# Shaping a minibinder against SusC

The target is SusC, an outer membrane protein from Algibacter lectus; the sequence here may be a single domain of it. The site is formed mostly of β-strands, with loops alongside, and a 65-residue minibinder pairs its fourth strand with one of those strands.

Target sequence: MHSNFYSYYEKDIDDRLSKERGMKFKMRRNCHIKDLNFNITSNDFKSLKFRVNFYKIKDGFPTDFIVKKNIVFEIKDNFLGWFKVDLEPYEIFFNKEIEEVAVTIQWLESVKANEKSKYFAISTATSPTHTAYFREKSMDNWNKGGQNLSFYLNAMCE

Starting binder sequence: MEKTIREVRKVYPNAKAKVTELMKGNTLLTLRGERNGEPMVRHFFYKKGSDEPIEVVLFNDGDDD

The predicted pose of the binder on its target:
């Protein structure tokens, strides 16, 4: 059941990438991306590693990666509150012609704080004007919904 | 908590509610439903001693339920 499903899940995935969540952002100007920020509401983990991914959007969904760099960050010690990922070292620039991008964090690794550690949570709100994206496995189709995740980018734009 | 369930059930009348105990006495309410074949899953975090929810998006280890 849980263990059986867990075995199939691990065997059926070519990589160890799993749950991925993020949002759509409009690029109305040419921008140099400085950081990604989000608000952690619950965190059962001693340590977590995520990758930041940027995607083009086609037909309303994330499609091709548009930043090939491996942007990995770690969250430690059950950290709660606003967390900042420094993106300056990666020199991320978007021209306004890209129009829209999806920015996600993808779960790579975790170290449980105890045997019952299960949940990492980011605050959100229902919103008719925002689009959130999520998928459960790195090769799954995307799902989307009208949510405003506590994701925001600071950028220097012309 | 009952208010949140009622509000969600206005749109998803058959939504199932699950309450999970979290660390430090906090509580997670998960609501799962379907409308016109479209699934819905929403999660609401309650800090210990508070009846005011914070809606959240989860990264969970393994299947939730």
């Amino acid at each position: 059941m849980h263990s059986n499903f867990y075995s199939y899940y691990e065997k059926d995935i070519d990589d160890r990438l799993s749950k991925e969540r993020g949002m759509k952002f409009k690029m109305r100007r040419n921008c140099h991306i400085k950081d990604l920020n989000f608000n952690i509401t619950s965190n059962d983990f001693k340590s977590l590693k995520f990758r930041v991914n940027f995607y083009k959007i086609k037909d309303g969904f994330p499609t091709d990666f548009i930043v090939k760099k491996n942007i990995v960050f770690e969250i430690k010690d059950n950290f709660l509150g606003w967390f900042k990922v420094d993106l300056e070292p990666y020199e991320i620039f978007f021209n306004k012609e890209i129009e829209e991008v999806a920015v996600t964090i993808q779960w790579l690794e975790s170290v449980k704080a105890n045997e019952k550690s299960k949940y990492f949570a980011i605050s959100t709100a229902t919103s008719p004007t925002h689009t959130a994206y999520f998928r459960e496995k790195s090769m799954d189709n995307w799902n989307k919904g009208g949510q405003n995740l506590s994701f925001y980018l600071n950028a220097m734009c012309e | 908590m009952e208010k949140t369930i009622r509000e969600v059930r206005k749109v998803y009348p058959n939504a199932k509610a699950k309450v999970t105990e979290l660390m430090k006495g906090n509580t997670l309410l998960t609501l799962r439903g379907e409308r016109n074949g479209e699934p819905m899953v929403r999660h609401f975090f309650y800090k210990k001693g508070s009846d005011e929810p914070i809606e959240v998006v989860l990264f969970n280890d393994g299947d939730d339920d």

All structures and binding outcomes here are computed, not measured. Each variant is made from, and compared with, the working design: the best binder so far, initially the starting sequence.

## 1. Glu55→Gln

Binder Glu55, in strand 4, pairs its backbone with target Thr124 and hydrogen-bonds to Thr126. What does removing its charge with Glu55→Gln do?

Prediction: The ranking hardly moves, and the working design stays. Gln55 keeps those bonds and also reaches target Ala125 and the Thr126 backbone, so the charge seems dispensable.

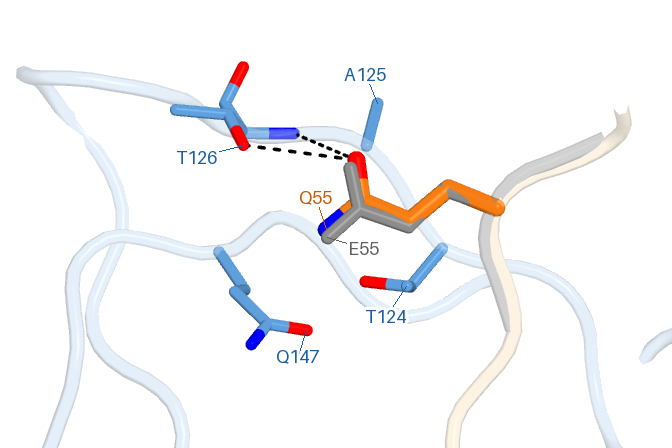
Glu55→Gln near target Thr124, Ala125 and Thr126, with the old side chain gray, the new one orange and target residues blue. Throughout, dashed lines are the polar contacts of just the one model drawn; the description keeps to bonds found in a majority of the models.

## 2. Leu28→Ile and Phe59→Leu

Binder Leu28, in strand 2, rests on target Tyr119. Binder Phe59, in strand 4, sits among target Lys19, Arg21, Phe50, Ile105, Trp107, Phe120 and Ile122. How do Leu28→Ile and Phe59→Leu fare together?

Prediction: The variant ranks about the same and is not kept. Ile28 still meets target Tyr119, while Leu59 retains only Arg21, Trp107 and Phe120. A smaller hydrophobic residue apparently suffices in this pairing.

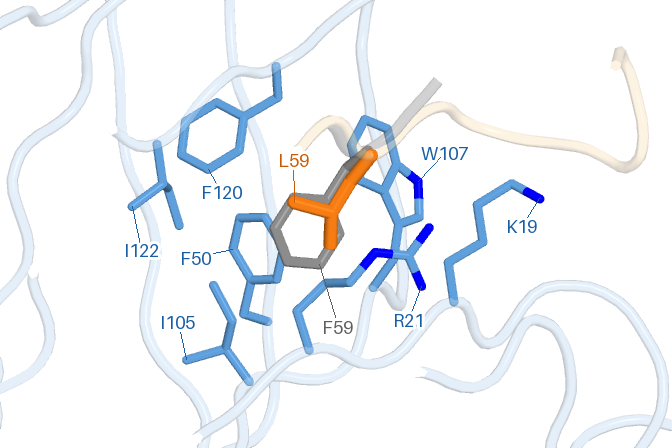
Phe59→Leu among target Phe50, Ile105, Trp107 and Phe120.

## 3. Leu28→Ile and Leu58→Tyr

Binder Leu28 and Leu58 both touch target Tyr119. Leu58, in strand 4, also contacts target Ala121 and bonds through its backbone to Arg21. What follows from Leu28→Ile with Leu58→Tyr?

Prediction: The pair ranks worse and is dropped. The binder cannot be placed reliably, so its new contacts are unknown. Since variant 2 tolerates Ile28, suspicion falls on the bulkier tyrosine.

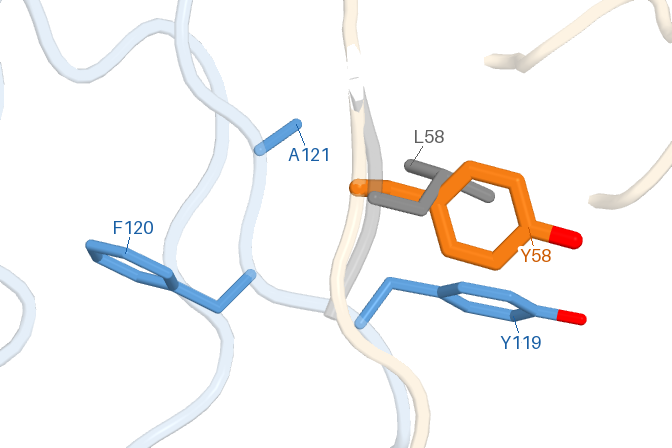
Leu58→Tyr beside target Tyr119, Phe120 and Ala121.

## 4. Phe59→His

Binder Phe59 occupies the pocket lined by target Phe50, Ile105, Trp107 and Phe120. How does the pocket respond to a different ring, with Phe59→His?

Prediction: Predicted affinity falls sharply, and Phe59 stays. No dependable binding arrangement emerges. Histidine is polar, and burying it among these oily side chains probably costs more than burying leucine or phenylalanine.

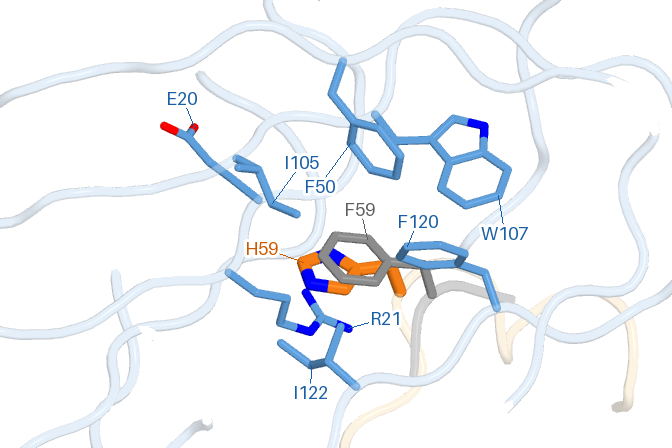
Phe59→His among target Phe50, Ile105, Trp107 and Phe120.

## 5. Glu55→Gln and Asn60→Phe

In binder strand 4, Glu55 engages target Thr124 and Thr126, and Asn60 leans on target Tyr119. What is the effect of Glu55→Gln with Asn60→Phe?

Prediction: This is a predicted gain, and both mutations enter the working design. Phe60 lies against target Lys19, Lys118 and Tyr119, and its backbone bonds to Lys19. Gln55 alone makes little difference, so Phe60 is the likely cause, perhaps by covering the tyrosine ring and the lysines' hydrocarbon stems.

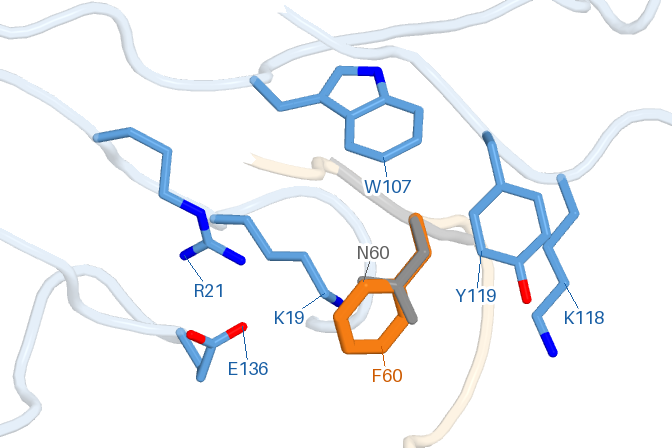
Asn60→Phe near target Lys19, Lys118 and Tyr119.

## 6. Asp65→Asn

Asp65 ends the binder's tail loop and only grazes target Lys118. Does Asp65→Asn matter?

Prediction: The variant ranks better and becomes the working design. Asn65 merely brushes target Tyr119, so the contacts do not explain the improvement.

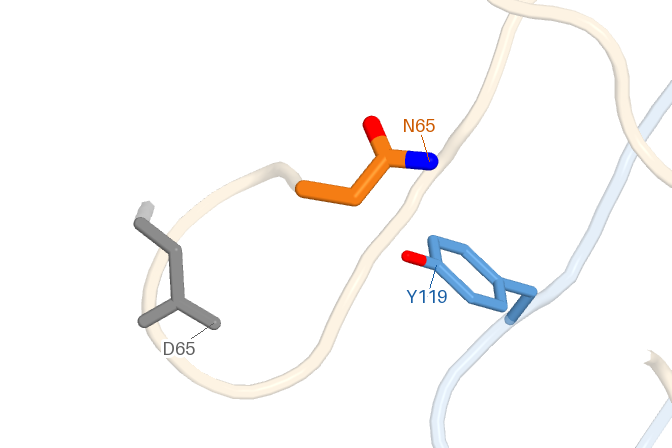
Asp65→Asn near target Tyr119, with the old binder superimposed on the new pose.

## 7. Thr20→Tyr and Leu58→Phe

Binder Thr20, in strand 1, scarcely reaches target Tyr119, while binder Leu58 rests on Tyr119 and Ala121. What happens when Thr20→Tyr and Leu58→Phe put rings at both positions?

Prediction: The result is a large predicted loss, and neither is kept. The binder's placement is uncertain. Crowding around target Tyr119 is plausible, but either mutation could be responsible.

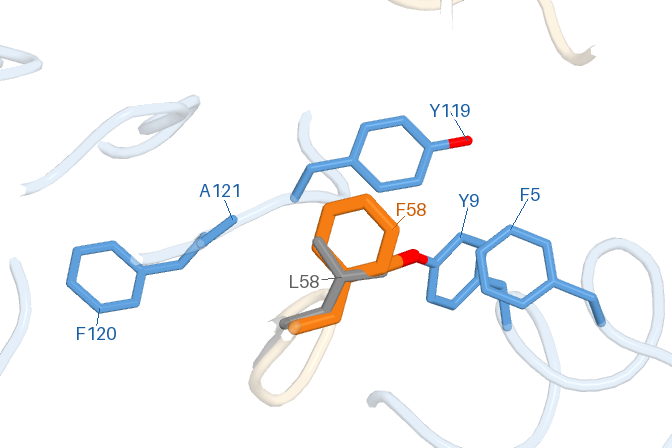
Leu58→Phe with target Phe5, Tyr9, Tyr119 and Ala121.

## 8. Thr20→Trp and Leu58→Phe

Binder Thr20 again sits at the fringe of target Tyr119, which binder Leu58 contacts directly. How does Thr20→Trp with Leu58→Phe compare?

Prediction: It ranks far worse than the working design and is set aside, with no trustworthy complex to inspect. Phe58 is common to this variant and the previous one, though both also enlarge position 20.

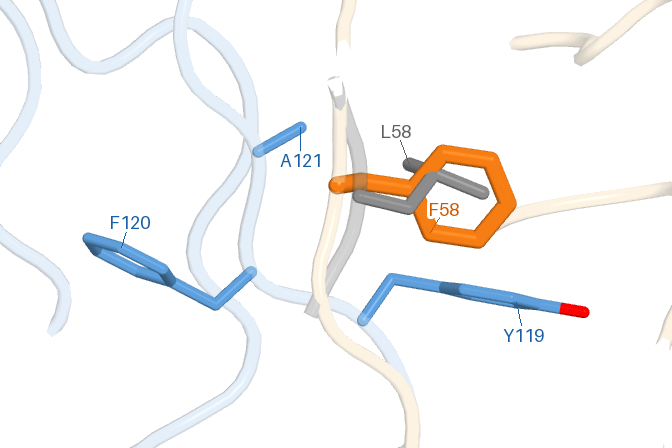
Leu58→Phe beside target Tyr119, Phe120 and Ala121.

## 9. Phe60→Arg

Binder Phe60 covers target Lys19, Lys118 and Tyr119. What does the long, charged side chain of Phe60→Arg do here?

Prediction: Predicted affinity falls, so Phe60 remains. Arg60 touches the same residues, but binder Leu28 loses target Tyr119, among other changes. A positive charge probably suits the neighboring lysines less well than an aromatic ring does.

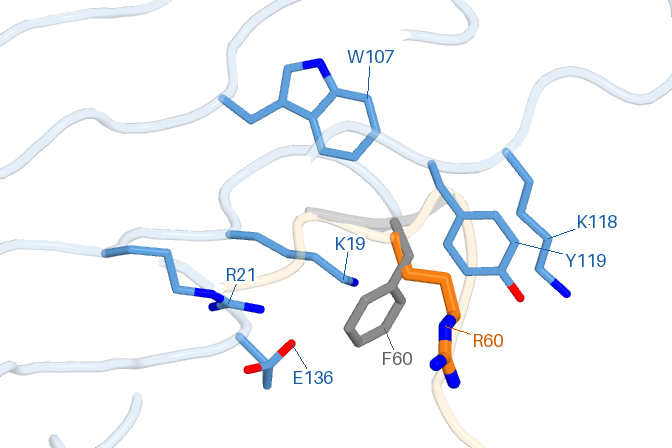
Phe60→Arg near target Lys19, Lys118 and Tyr119.

## 10. Leu22→Met and Val57→Ile

Binder Leu22, in strand 1, touches target Tyr119. Binder Val57, in strand 4, pairs its backbone with target Ile122 and contacts Arg21, Thr124, Phe134 and Leu149. What comes of Leu22→Met with Val57→Ile?

Prediction: Predicted affinity rises, and both are carried forward. Met22 stays on target Tyr119, Ile57 trades target Thr124 and Phe134 for packing against Ile122, and binder Met23 now reaches target Lys116. A closer hydrophobic fit may explain it, though neither mutation is tested alone.

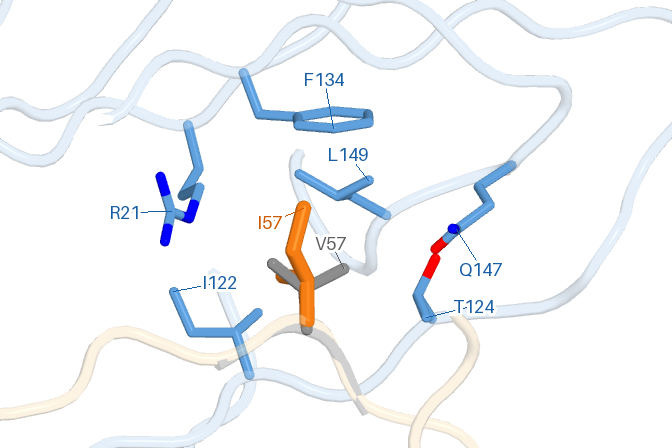
Val57→Ile among target Arg21, Ile122, Thr124 and Leu149.

## 11. Arg42→Lys and Gly62→Lys

Binder Arg42, in strand 3, just skims target Thr126, and binder Gly62, in the tail loop, just skims target Lys19. How do Arg42→Lys and Gly62→Lys perform?

Prediction: They bring a large predicted loss and are discarded. Lys42 hydrogen-bonds to target Thr126, but Lys62 lands near target Lys137. Repulsion may shift the tail: binder Asp63 and Asn65 lose hydrogen bonds to target Lys118 and Tyr119, although binder Asp64 gains a salt bridge to target Lys112.

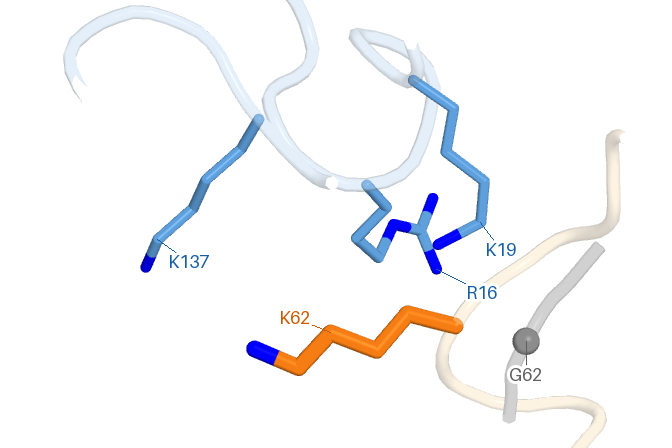
Gly62→Lys near target Arg16, Lys19 and Lys137.

## 12. Met23→Gln and Phe59→Met

Binder Met23, in strand 1, lies against target Asp44 and Lys116, and binder Phe59 fills the hydrophobic pocket. What do Met23→Gln and Phe59→Met yield?

Prediction: The variant ranks far worse and is not adopted. Gln23 hydrogen-bonds to target Asp44, Asn114 and Lys116, and Met59 keeps the pocket contacts, while binder Asp63 and Asn65 lose their hydrogen bonds. Flexible methionine may fill the pocket less firmly, but the contacts do not settle the cause.

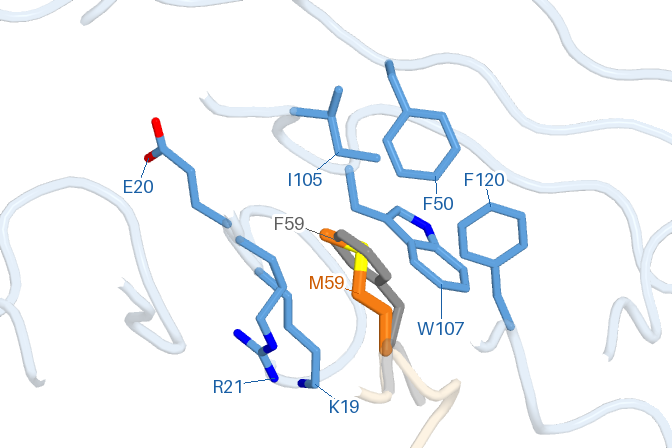
Phe59→Met among target Phe50, Ile105, Trp107 and Phe120.

## 13. Arg42→His and Leu58→Tyr

Binder Arg42 has only a glancing contact with target Thr126, whereas binder Leu58 sits against target Tyr119 and Ala121. Where does Arg42→His with Leu58→Tyr rank?

Prediction: It ranks far worse, leaving the working design unchanged. The modelled pose is too uncertain to read. Another loss with a ring at 58 suggests limited room there, though His42 may contribute.

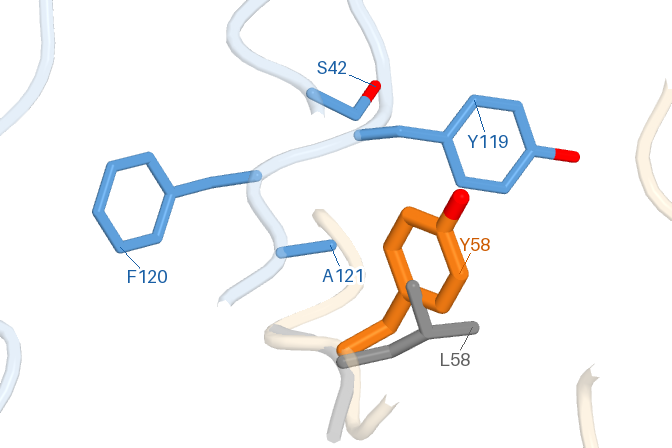
Leu58→Tyr beside target Ser42, Tyr119 and Ala121.

## 14. Leu58→Ala and Phe59→Leu

Binder Leu58 faces target Tyr119 and Ala121, and its neighbor Phe59 faces the pocket around target Trp107. What if Leu58→Ala and Phe59→Leu shrink both?

Prediction: Predicted affinity falls steeply, and the pair is rejected. No reliable pose results. Leu59 is tolerated in variant 2, which points toward lost packing at 58, although the background differs and the two reductions may compound.

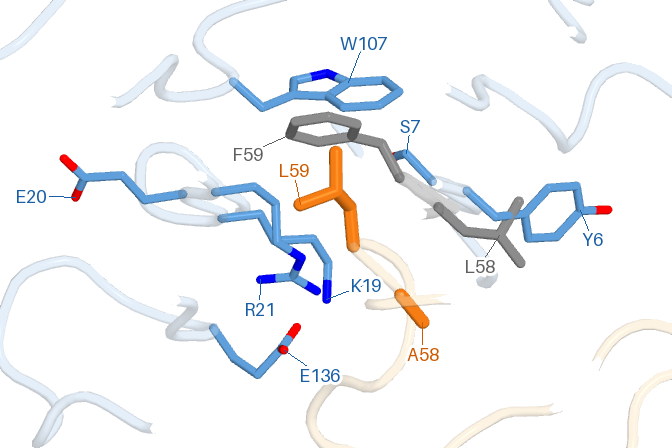
Leu58→Ala and Phe59→Leu with target Lys19, Glu20, Arg21 and Trp107.

## 15. Gln55→Thr

Binder Gln55 lies along target Thr124 and Ala125 and hydrogen-bonds to Thr126. Threonine is shorter and common in β-strands. What does Gln55→Thr do?

Prediction: A predicted loss follows, so Gln55 is retained. Thr55 keeps the backbone pairing with target Thr124 but gives up Ala125 and Thr126. Reach probably matters, since both glutamate and glutamine bond to Thr126.

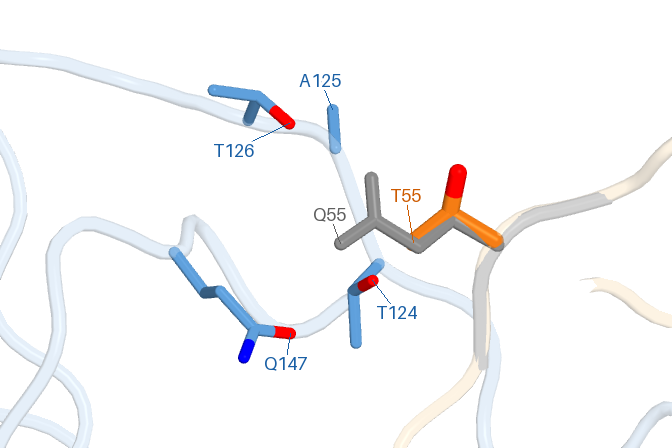
Gln55→Thr near target Thr124, Ala125 and Thr126.

## 16. Phe60→Trp

In the working design, binder Phe60 contacts target Lys19 and Tyr119. What does enlarging the ring with Phe60→Trp change?

Prediction: Predicted affinity holds about level, and Phe60 stays. Trp60 keeps those neighbors and adds target Glu136, while binder Leu58 loses target Ala121 and binder Phe59 loses target Glu20. Either aromatic side chain appears to serve.

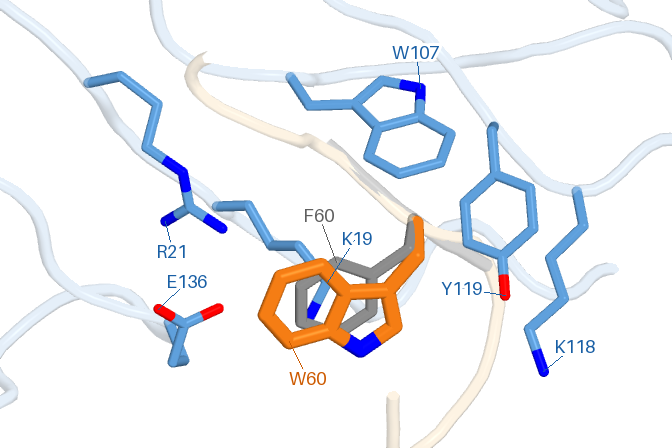
Phe60→Trp near target Lys19, Tyr119 and Glu136.

## 17. Phe59→Ser and Phe60→Glu

Binder Phe59 sits in the hydrophobic pocket, and Phe60 lies on target Lys19 and Tyr119. How does the polar pair Phe59→Ser and Phe60→Glu fare?

Prediction: The predicted loss is large, and both phenylalanines remain. The binder finds no convincing placement. Removing both rings likely sacrifices more packing than any attraction between Glu60 and the target's lysines could repay.

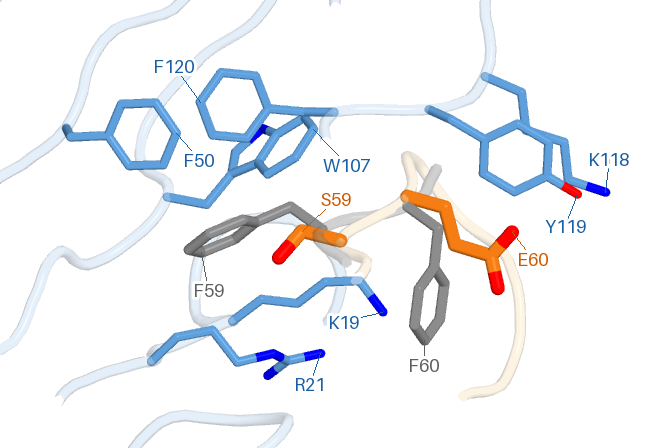
Phe59→Ser and Phe60→Glu with target Lys19, Trp107, Tyr119 and Phe120.

## 18. Met22→Gln and Asp61→Gln

Binder Met22 touches target Tyr119. Binder Asp61, in the tail loop, forms a salt bridge with target Lys112 and a backbone bond with Lys118. What results from Met22→Gln with Asp61→Gln?

Prediction: This variant ranks far worse and is not kept. Gln22 still meets target Tyr119. Gln61 touches target Leu17, Phe45 and Trp107 and hydrogen-bonds to Ser110 and Lys112, but the salt bridge is gone. That loss, the added polarity at 22, or both may be responsible.

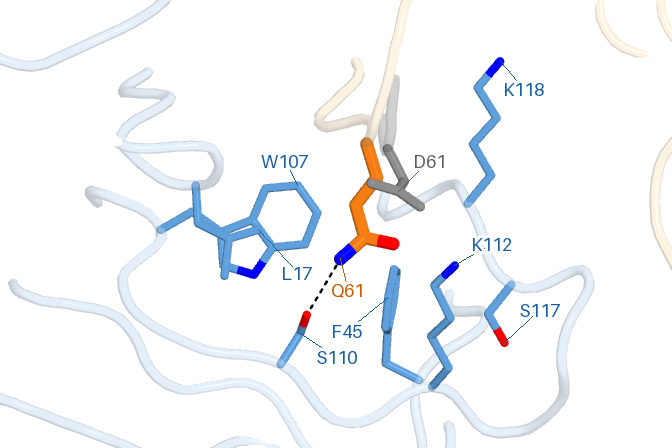
Asp61→Gln among target Leu17, Phe45, Trp107, Ser110 and Lys112.

## The best design

The best design carries Leu22→Met, Glu55→Gln, Val57→Ile, Asn60→Phe and Asp65→Asn. It ranks far better than the start, and its interface is predicted with confidence.

Final binder sequence: MEKTIREVRKVYPNAKAKVTEMMKGNTLLTLRGERNGEPMVRHFFYKKGSDEPIQVILFFDGDDN

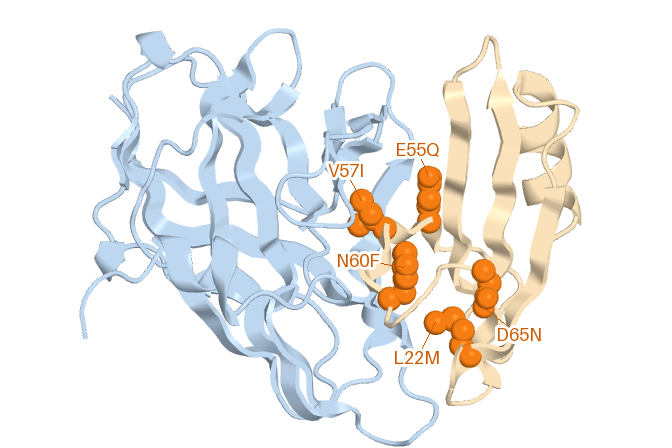
The whole final complex, with the target pale blue, the binder pale orange and side chains that differ from the start as orange spheres.

## What this target wants

The predictions favor a binder strand whose backbone pairs with target Thr124, Ile122 and Phe120 through positions 55, 57 and 59, with loop position 61 continuing the pairing to target Lys118. Along it, they favor a long polar residue at 55, branched hydrophobic residues at 56 and 57, leucine at 58 and an aromatic ring at 60. The pocket at 59 suits phenylalanine, with leucine tolerated in one pairing.

Hydrophobic residues at binder 22 and 28 cover target Tyr119, and Asp61 pairs with target Lys112, though no single mutation tests these roles. Asparagine is preferred over aspartate at 65, for unclear reasons.

The predictions disfavor polar residues at 59, arginine at 60 and the short threonine at 55. On the weaker evidence of paired mutations, they also argue against enlarging or shrinking Leu58, neutralizing Asp61, or placing a positive charge at 62 near target Lys137.